Researcher: The target is a VCBS repeat-containing protein from a Flavobacteriaceae bacterium.

Target sequence: MRKLFTLLLIPVSFFSQDIEITQPDFRDVELANKHSDIIKIYAWYDSLGKNTLIMTADRNCGDMRDEYCDLRAYHYTGKNKLLWDIKDYAEDQYGMFLNDIEFSDVDSDGIVEISILYQLGADDIYSVKLIMHENGKKYAIRGKTGFDYRDRCVYDYDMFGRNSFEYAKNSFRNHALGLFSDAYNCYSD

Starting nanobody, numbered sequentially along the chain: QVQLVESGGGLVQAGGSLRLSCAVSGRIFSNAALGWFRQAPGKEREFVATIRWGRGKTLYADSVKGRFTISRDTAKNMVFLQMNSLKIEDTALYYCAVASPRFNFLTPDPEAYDYWGQGTQVTVSS

All structures and binding effects here are computed, and none is measured in an experiment.

The first design puts S30R into the binder's CDR1. How does it fare?

Modeller: It is predicted to be neutral, so the starting design remains the incumbent. Serine hydrogen-bonds to the target's D124, and arginine replaces that with a salt bridge. Both keep a backbone hydrogen bond to neighbouring D123. The exchange seems to swap one polar interaction for another of similar worth.

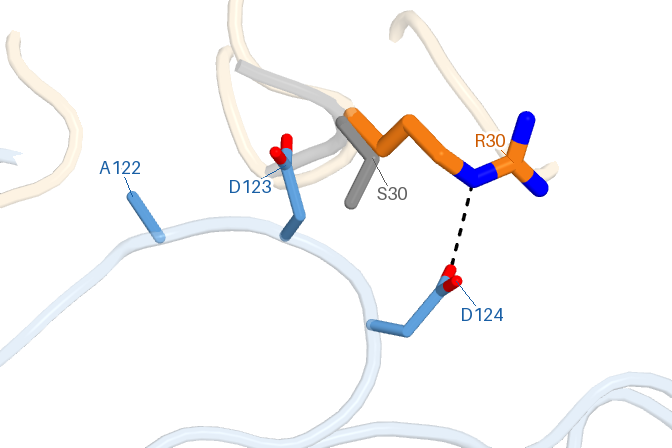
S30R beside target A122, D123 and D124, with the old side chain gray, the new one orange and target residues blue. Each close-up shows one of several predicted models, with close polar atoms joined by dashes; a bond that most other predictions lack is treated as absent in the text.

Researcher: What about F29Y, in the same loop?

Modeller: That is predicted to be beneficial, and it becomes the incumbent. Phenylalanine lies among target M64, E67, F97, A122 and D123. Tyrosine keeps most of those contacts and adds hydrogen bonds to E67 and the backbone of G95. The site appears to suit an aromatic ring with a polar tip.

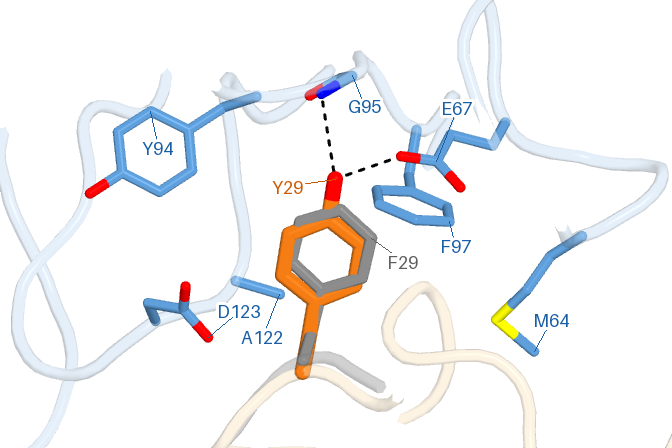
F29Y among target M64, E67, G95, F97, A122 and D123.

Researcher: Next is R55G in CDR2.

Modeller: It is predicted to be helpful and joins Y29 in the incumbent. Arginine forms a salt bridge with target D124 and rests against Y149 and D151, whereas glycine only grazes this patch. Elsewhere, binder Y29 gains contact with target M64 and G95, and binder N31 bonds to the backbone of target F147. Shedding the side chain may let CDR1 settle better, outweighing the lost salt bridge.

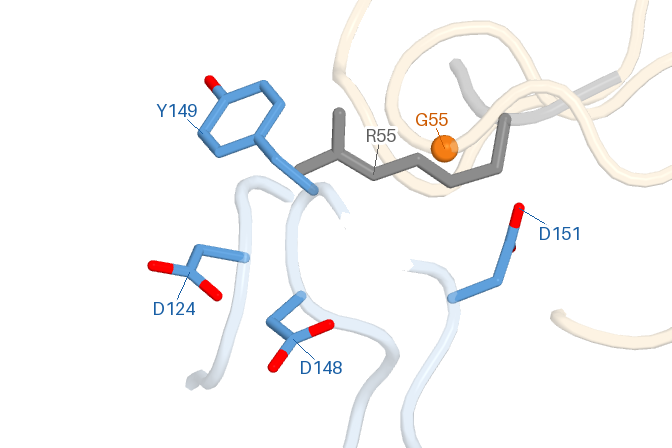
R55G near target D124, D148, Y149 and D151.

Researcher: And R52E in CDR2 together with A99Y in CDR3?

Modeller: The pair is predicted to be strongly deleterious, with no reliable binding pose, and is dropped. In the incumbent, R52 lies against target F147 and forms a salt bridge with D151, which glutamate would probably repel. Binder A99 just brushes target M64, and tyrosine might crowd that spot. Either substitution could be responsible.

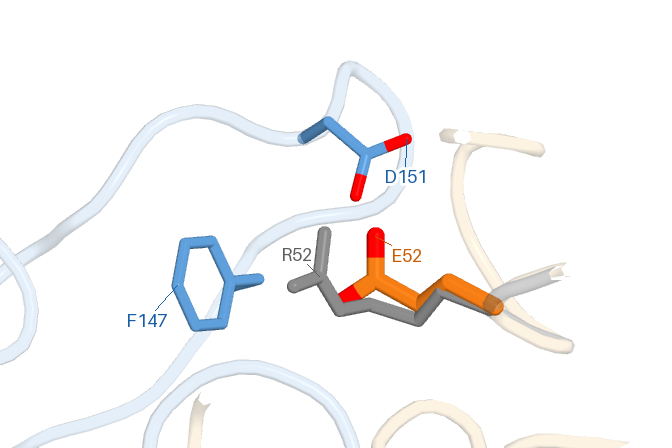
R52E near target F147 and D151, with the variant overlaid on the earlier pose.

Researcher: What does F105R do in CDR3?

Modeller: It is predicted to be harmless but no improvement, so F105 stays. Phenylalanine touches target R2 and D189, while arginine keeps only the D189 contact and forms no salt bridge. This position seems to tolerate quite different side chains.

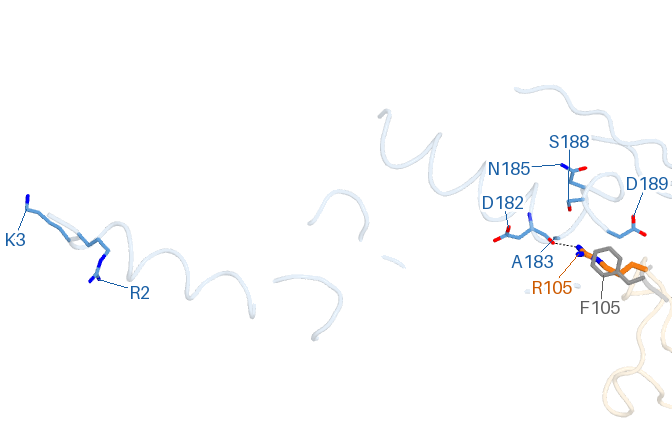
F105R with target R2, D182, N185 and D189.

Researcher: How about Y29G/P101A, spanning CDR1 and CDR3?

Modeller: This design is predicted to be very harmful, and the incumbent stands. Y29 and P101 both nestle against target M64, F97 and A122. Glycine removes the aromatic ring and its hydrogen bond to E67, while alanine gives up proline's rigid ring. No dependable pose emerges, plausibly because that shared packing is lost, though the two effects cannot be separated.

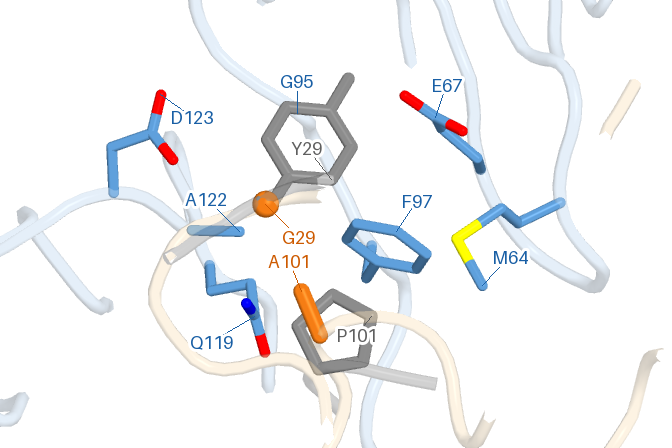
Y29G/P101A overlaid on the earlier pose, around target M64, E67, F97 and A122.

Researcher: Suppose S30R goes into the incumbent that now has Y29 and G55.

Modeller: Here it is predicted to be deleterious, so serine stays. Arginine again trades a hydrogen bond to target D124 for a salt bridge. But the contacts of binder Y29 with target G95 and binder N31 with target F147 disappear, and both had arrived with G55. The longer side chain may disturb that newer fit, so a substitution's effect can depend on its background.

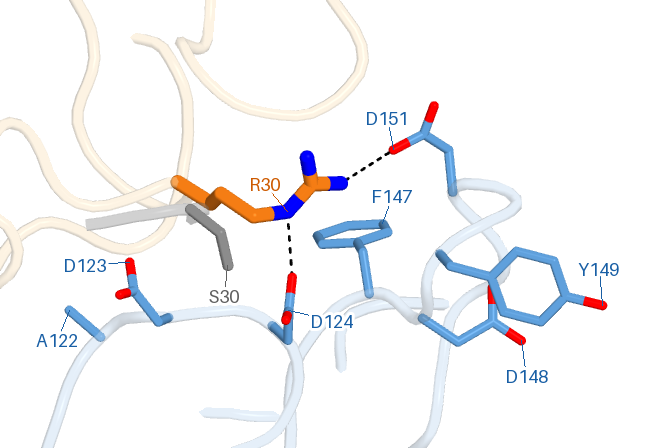
S30R near target D123, D124, F147 and Y149.

Researcher: What happens with G56N/K57Y in CDR2?

Modeller: Together they are predicted to be harmful and are not kept. Asparagine gains a backbone hydrogen bond to target D151, which glycine hardly reaches, and tyrosine preserves lysine's backbone bond and packing there. However, binder N31 loses its bond to target F147. Losing glycine's flexibility or lysine's charge beside an aspartate could matter, but the contacts do not settle the cause.

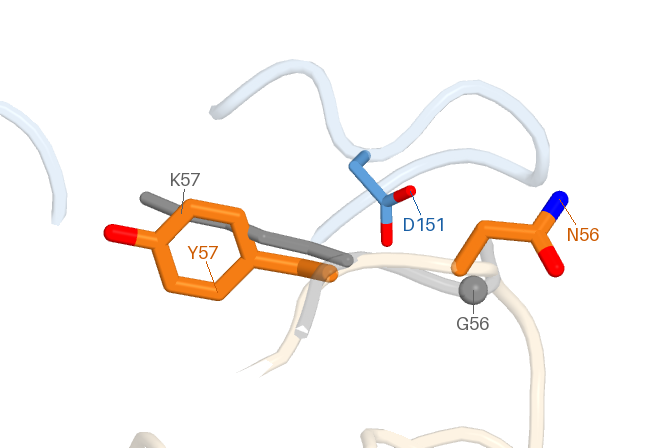
G56N/K57Y beside target D151.

Researcher: And R52H by itself?

Modeller: The substitution is predicted to be deleterious, so R52 remains. Histidine still lies against target F147 but loses the salt bridge to D151. Binder K57 also loses its backbone bond to D151, although it finds a salt bridge with target D189. Histidine is shorter and mostly uncharged, which suggests that this site favors arginine's reach and positive charge.

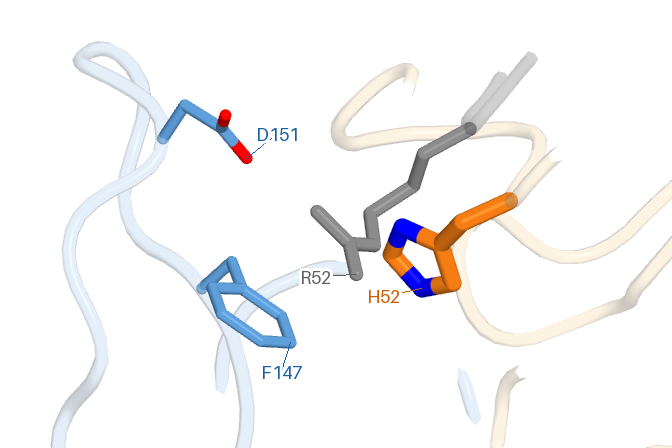
R52H beside target F147 and D151.

Researcher: What if G55R and F105R come together?

Modeller: That combination is predicted to be harmful, leaving the incumbent unchanged. R55 recovers its salt bridge with target D124, and R105 forms one with D189 while bonding to the backbone of D182. Yet binder Y29 and N31 lose the contacts they gained with glycine at 55. Since F105R alone is neutral, restoring R55 is the likelier cause.

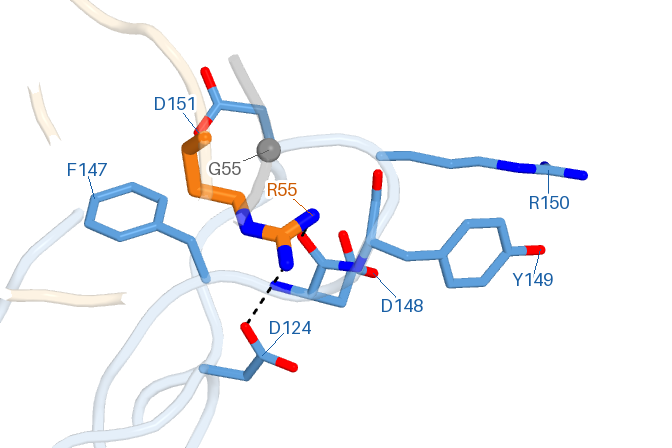
G55R among target D124, F147, Y149 and D151.

Researcher: How does G55L compare?

Modeller: Leucine is predicted to be severely deleterious and is discarded. It presses against target D124, F147 and D148, where glycine makes little contact. Meanwhile binder Y29 loses contact with target G95 and D123, and binder S30 loses its backbone bond to D123. Bulk at 55 appears to unsettle CDR1, and leucine, unlike arginine, offers the nearby aspartates no compensating charge.

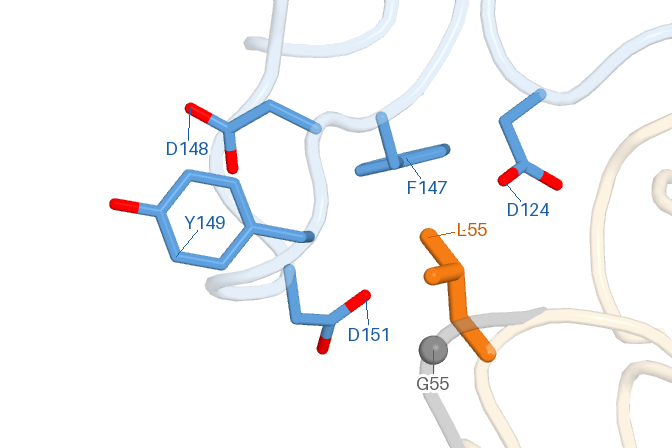
G55L beside target D124, F147 and D148.

Researcher: Now consider Y29H/P101R.

Modeller: The pair is predicted to be highly harmful, yielding no credible pose, and neither substitution is retained. Histidine may be too short to reproduce tyrosine's packing and its bond to target E67. Arginine puts a long, charged chain where proline meets target M64, F97 and A122. Both are plausible costs, and neither is isolated.

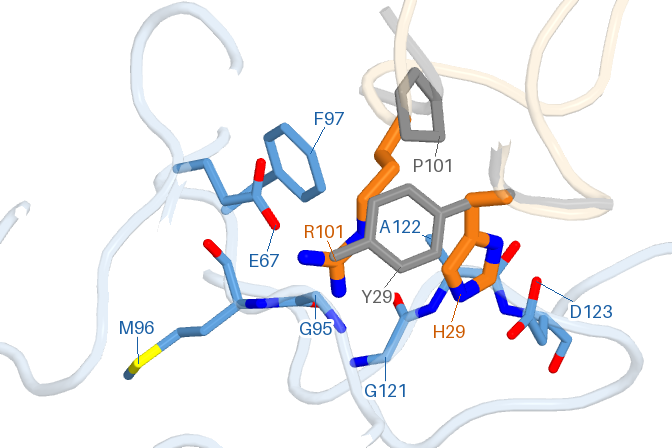
Y29H/P101R overlaid on the earlier pose, near target E67, G95, F97 and A122.

Researcher: What about E111Y in CDR3?

Modeller: It is predicted to be neutral, and the incumbent keeps E111. Glutamate only skims target L9 and R65, and tyrosine finds no lasting contact. The position probably lies too far toward the edge for an aromatic ring to contribute.

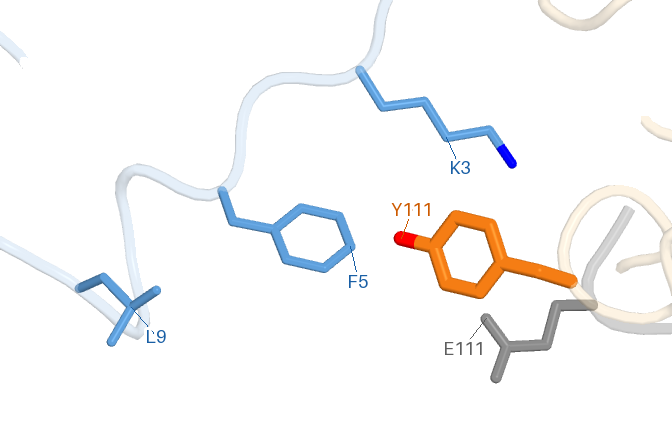
E111Y with target K3, F5 and L9.

Researcher: And Y29F in the current incumbent?

Modeller: The reversion is predicted to be harmful, so tyrosine stays. Phenylalanine still sits among target M64, E67, G95, F97 and A122, but loses the hydrogen bond to E67 and the contact with D123. The two residues differ only by a hydroxyl, which supports that group as the source of tyrosine's advantage.

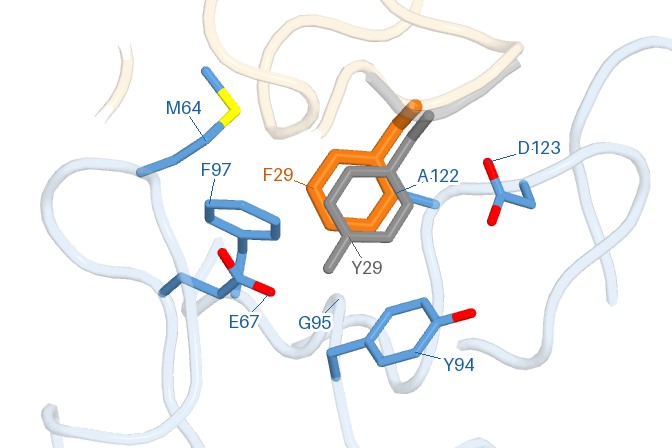
Y29F among target M64, E67, G95, F97, A122 and D123.

Researcher: How does R27L/Y115V turn out, changing CDR1 and CDR3?

Modeller: It is predicted to be strongly deleterious and is set aside. Binder R27 forms a salt bridge with target D123, while binder Y115 bonds to the backbone of target D63 and leans on M64. Leucine and valine side chains can make neither polar interaction. No trustworthy pose is found, and each substitution's share is unknown.

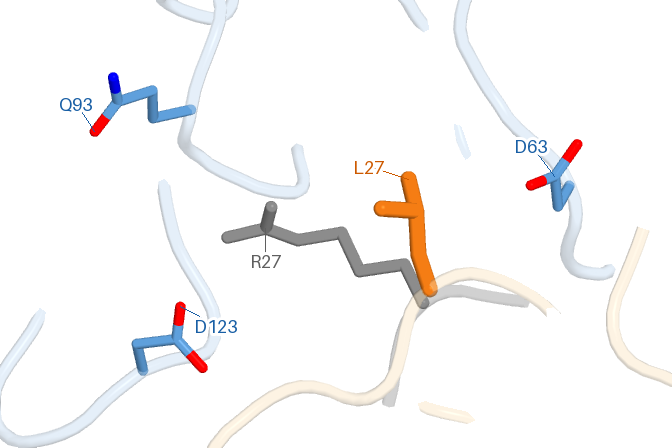
R27L overlaid on the earlier pose, with target D63, Q93 and D123.

Researcher: What about N104V/F105R in CDR3?

Modeller: This pair is predicted to be beneficial and becomes the incumbent. Asparagine touches target F147, while valine contacts both F147 and Y184, a sensible setting for a nonpolar side chain. R105 gives up phenylalanine's contact with target R2, stays against D189 and bonds to the backbones of D182 and N185. Since F105R alone is neutral, valine seems to matter, either by itself or by helping to position the arginine.

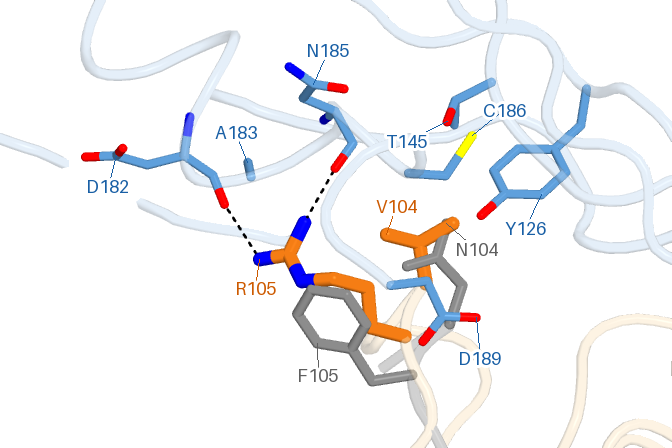
N104V/F105R near target Y126, D182, N185 and D189.

Researcher: Which design is best overall?

Modeller: The one carrying F29Y/R55G/N104V/F105R. It is predicted to bind far better than the starting nanobody, and its modelled interface is well defined.

Its sequence is: QVQLVESGGGLVQAGGSLRLSCAVSGRIYSNAALGWFRQAPGKEREFVATIRWGGGKTLYADSVKGRFTISRDTAKNMVFLQMNSLKIEDTALYYCAVASPRFVRLTPDPEAYDYWGQGTQVTVSS

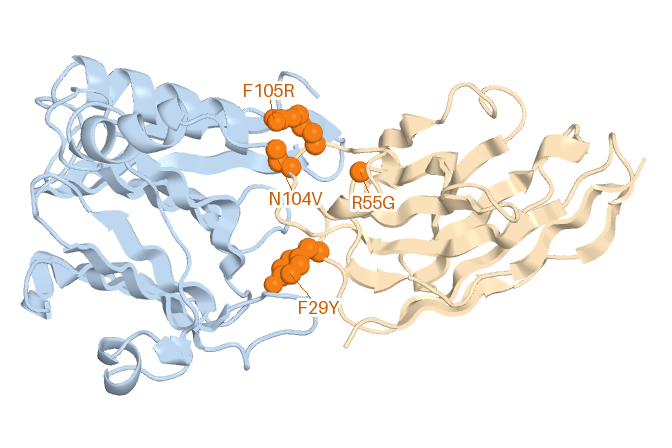
The final complex, with the target pale blue, the binder pale orange and side chains that differ from the start as orange spheres.

Researcher: What does this target want from a binder?

Modeller: The predictions favor close packing against the target's M64, F97 and A122, surrounded by polar contacts. Binder Y29 and P101 supply that packing, with the tyrosine hydroxyl bonding to target E67 and the G95 backbone. Binder S30 and N31 hydrogen-bond along the target loop from A122 to D124, and Y115 holds the stretch from D63 to R65.

Positive charge is favored at particular places: binder R27 pairs with target D123, and binder R52 with D151 and D189. In CDR3, the favored combination is nonpolar V104 against target F147 and Y184, with R105 bonding to the target backbone. The evidence for R27, P101 and Y115 is less direct, because each changes only alongside another residue.

The predictions argue against bulk at binder position 55, where glycine does best, and against removing the hydroxyl at 29 or the charge at 52. They also discourage adding arginine simply because the target is acidic. At 30 and 55 it makes salt bridges without improving the design, so each new contact has to be weighed against what it disturbs nearby.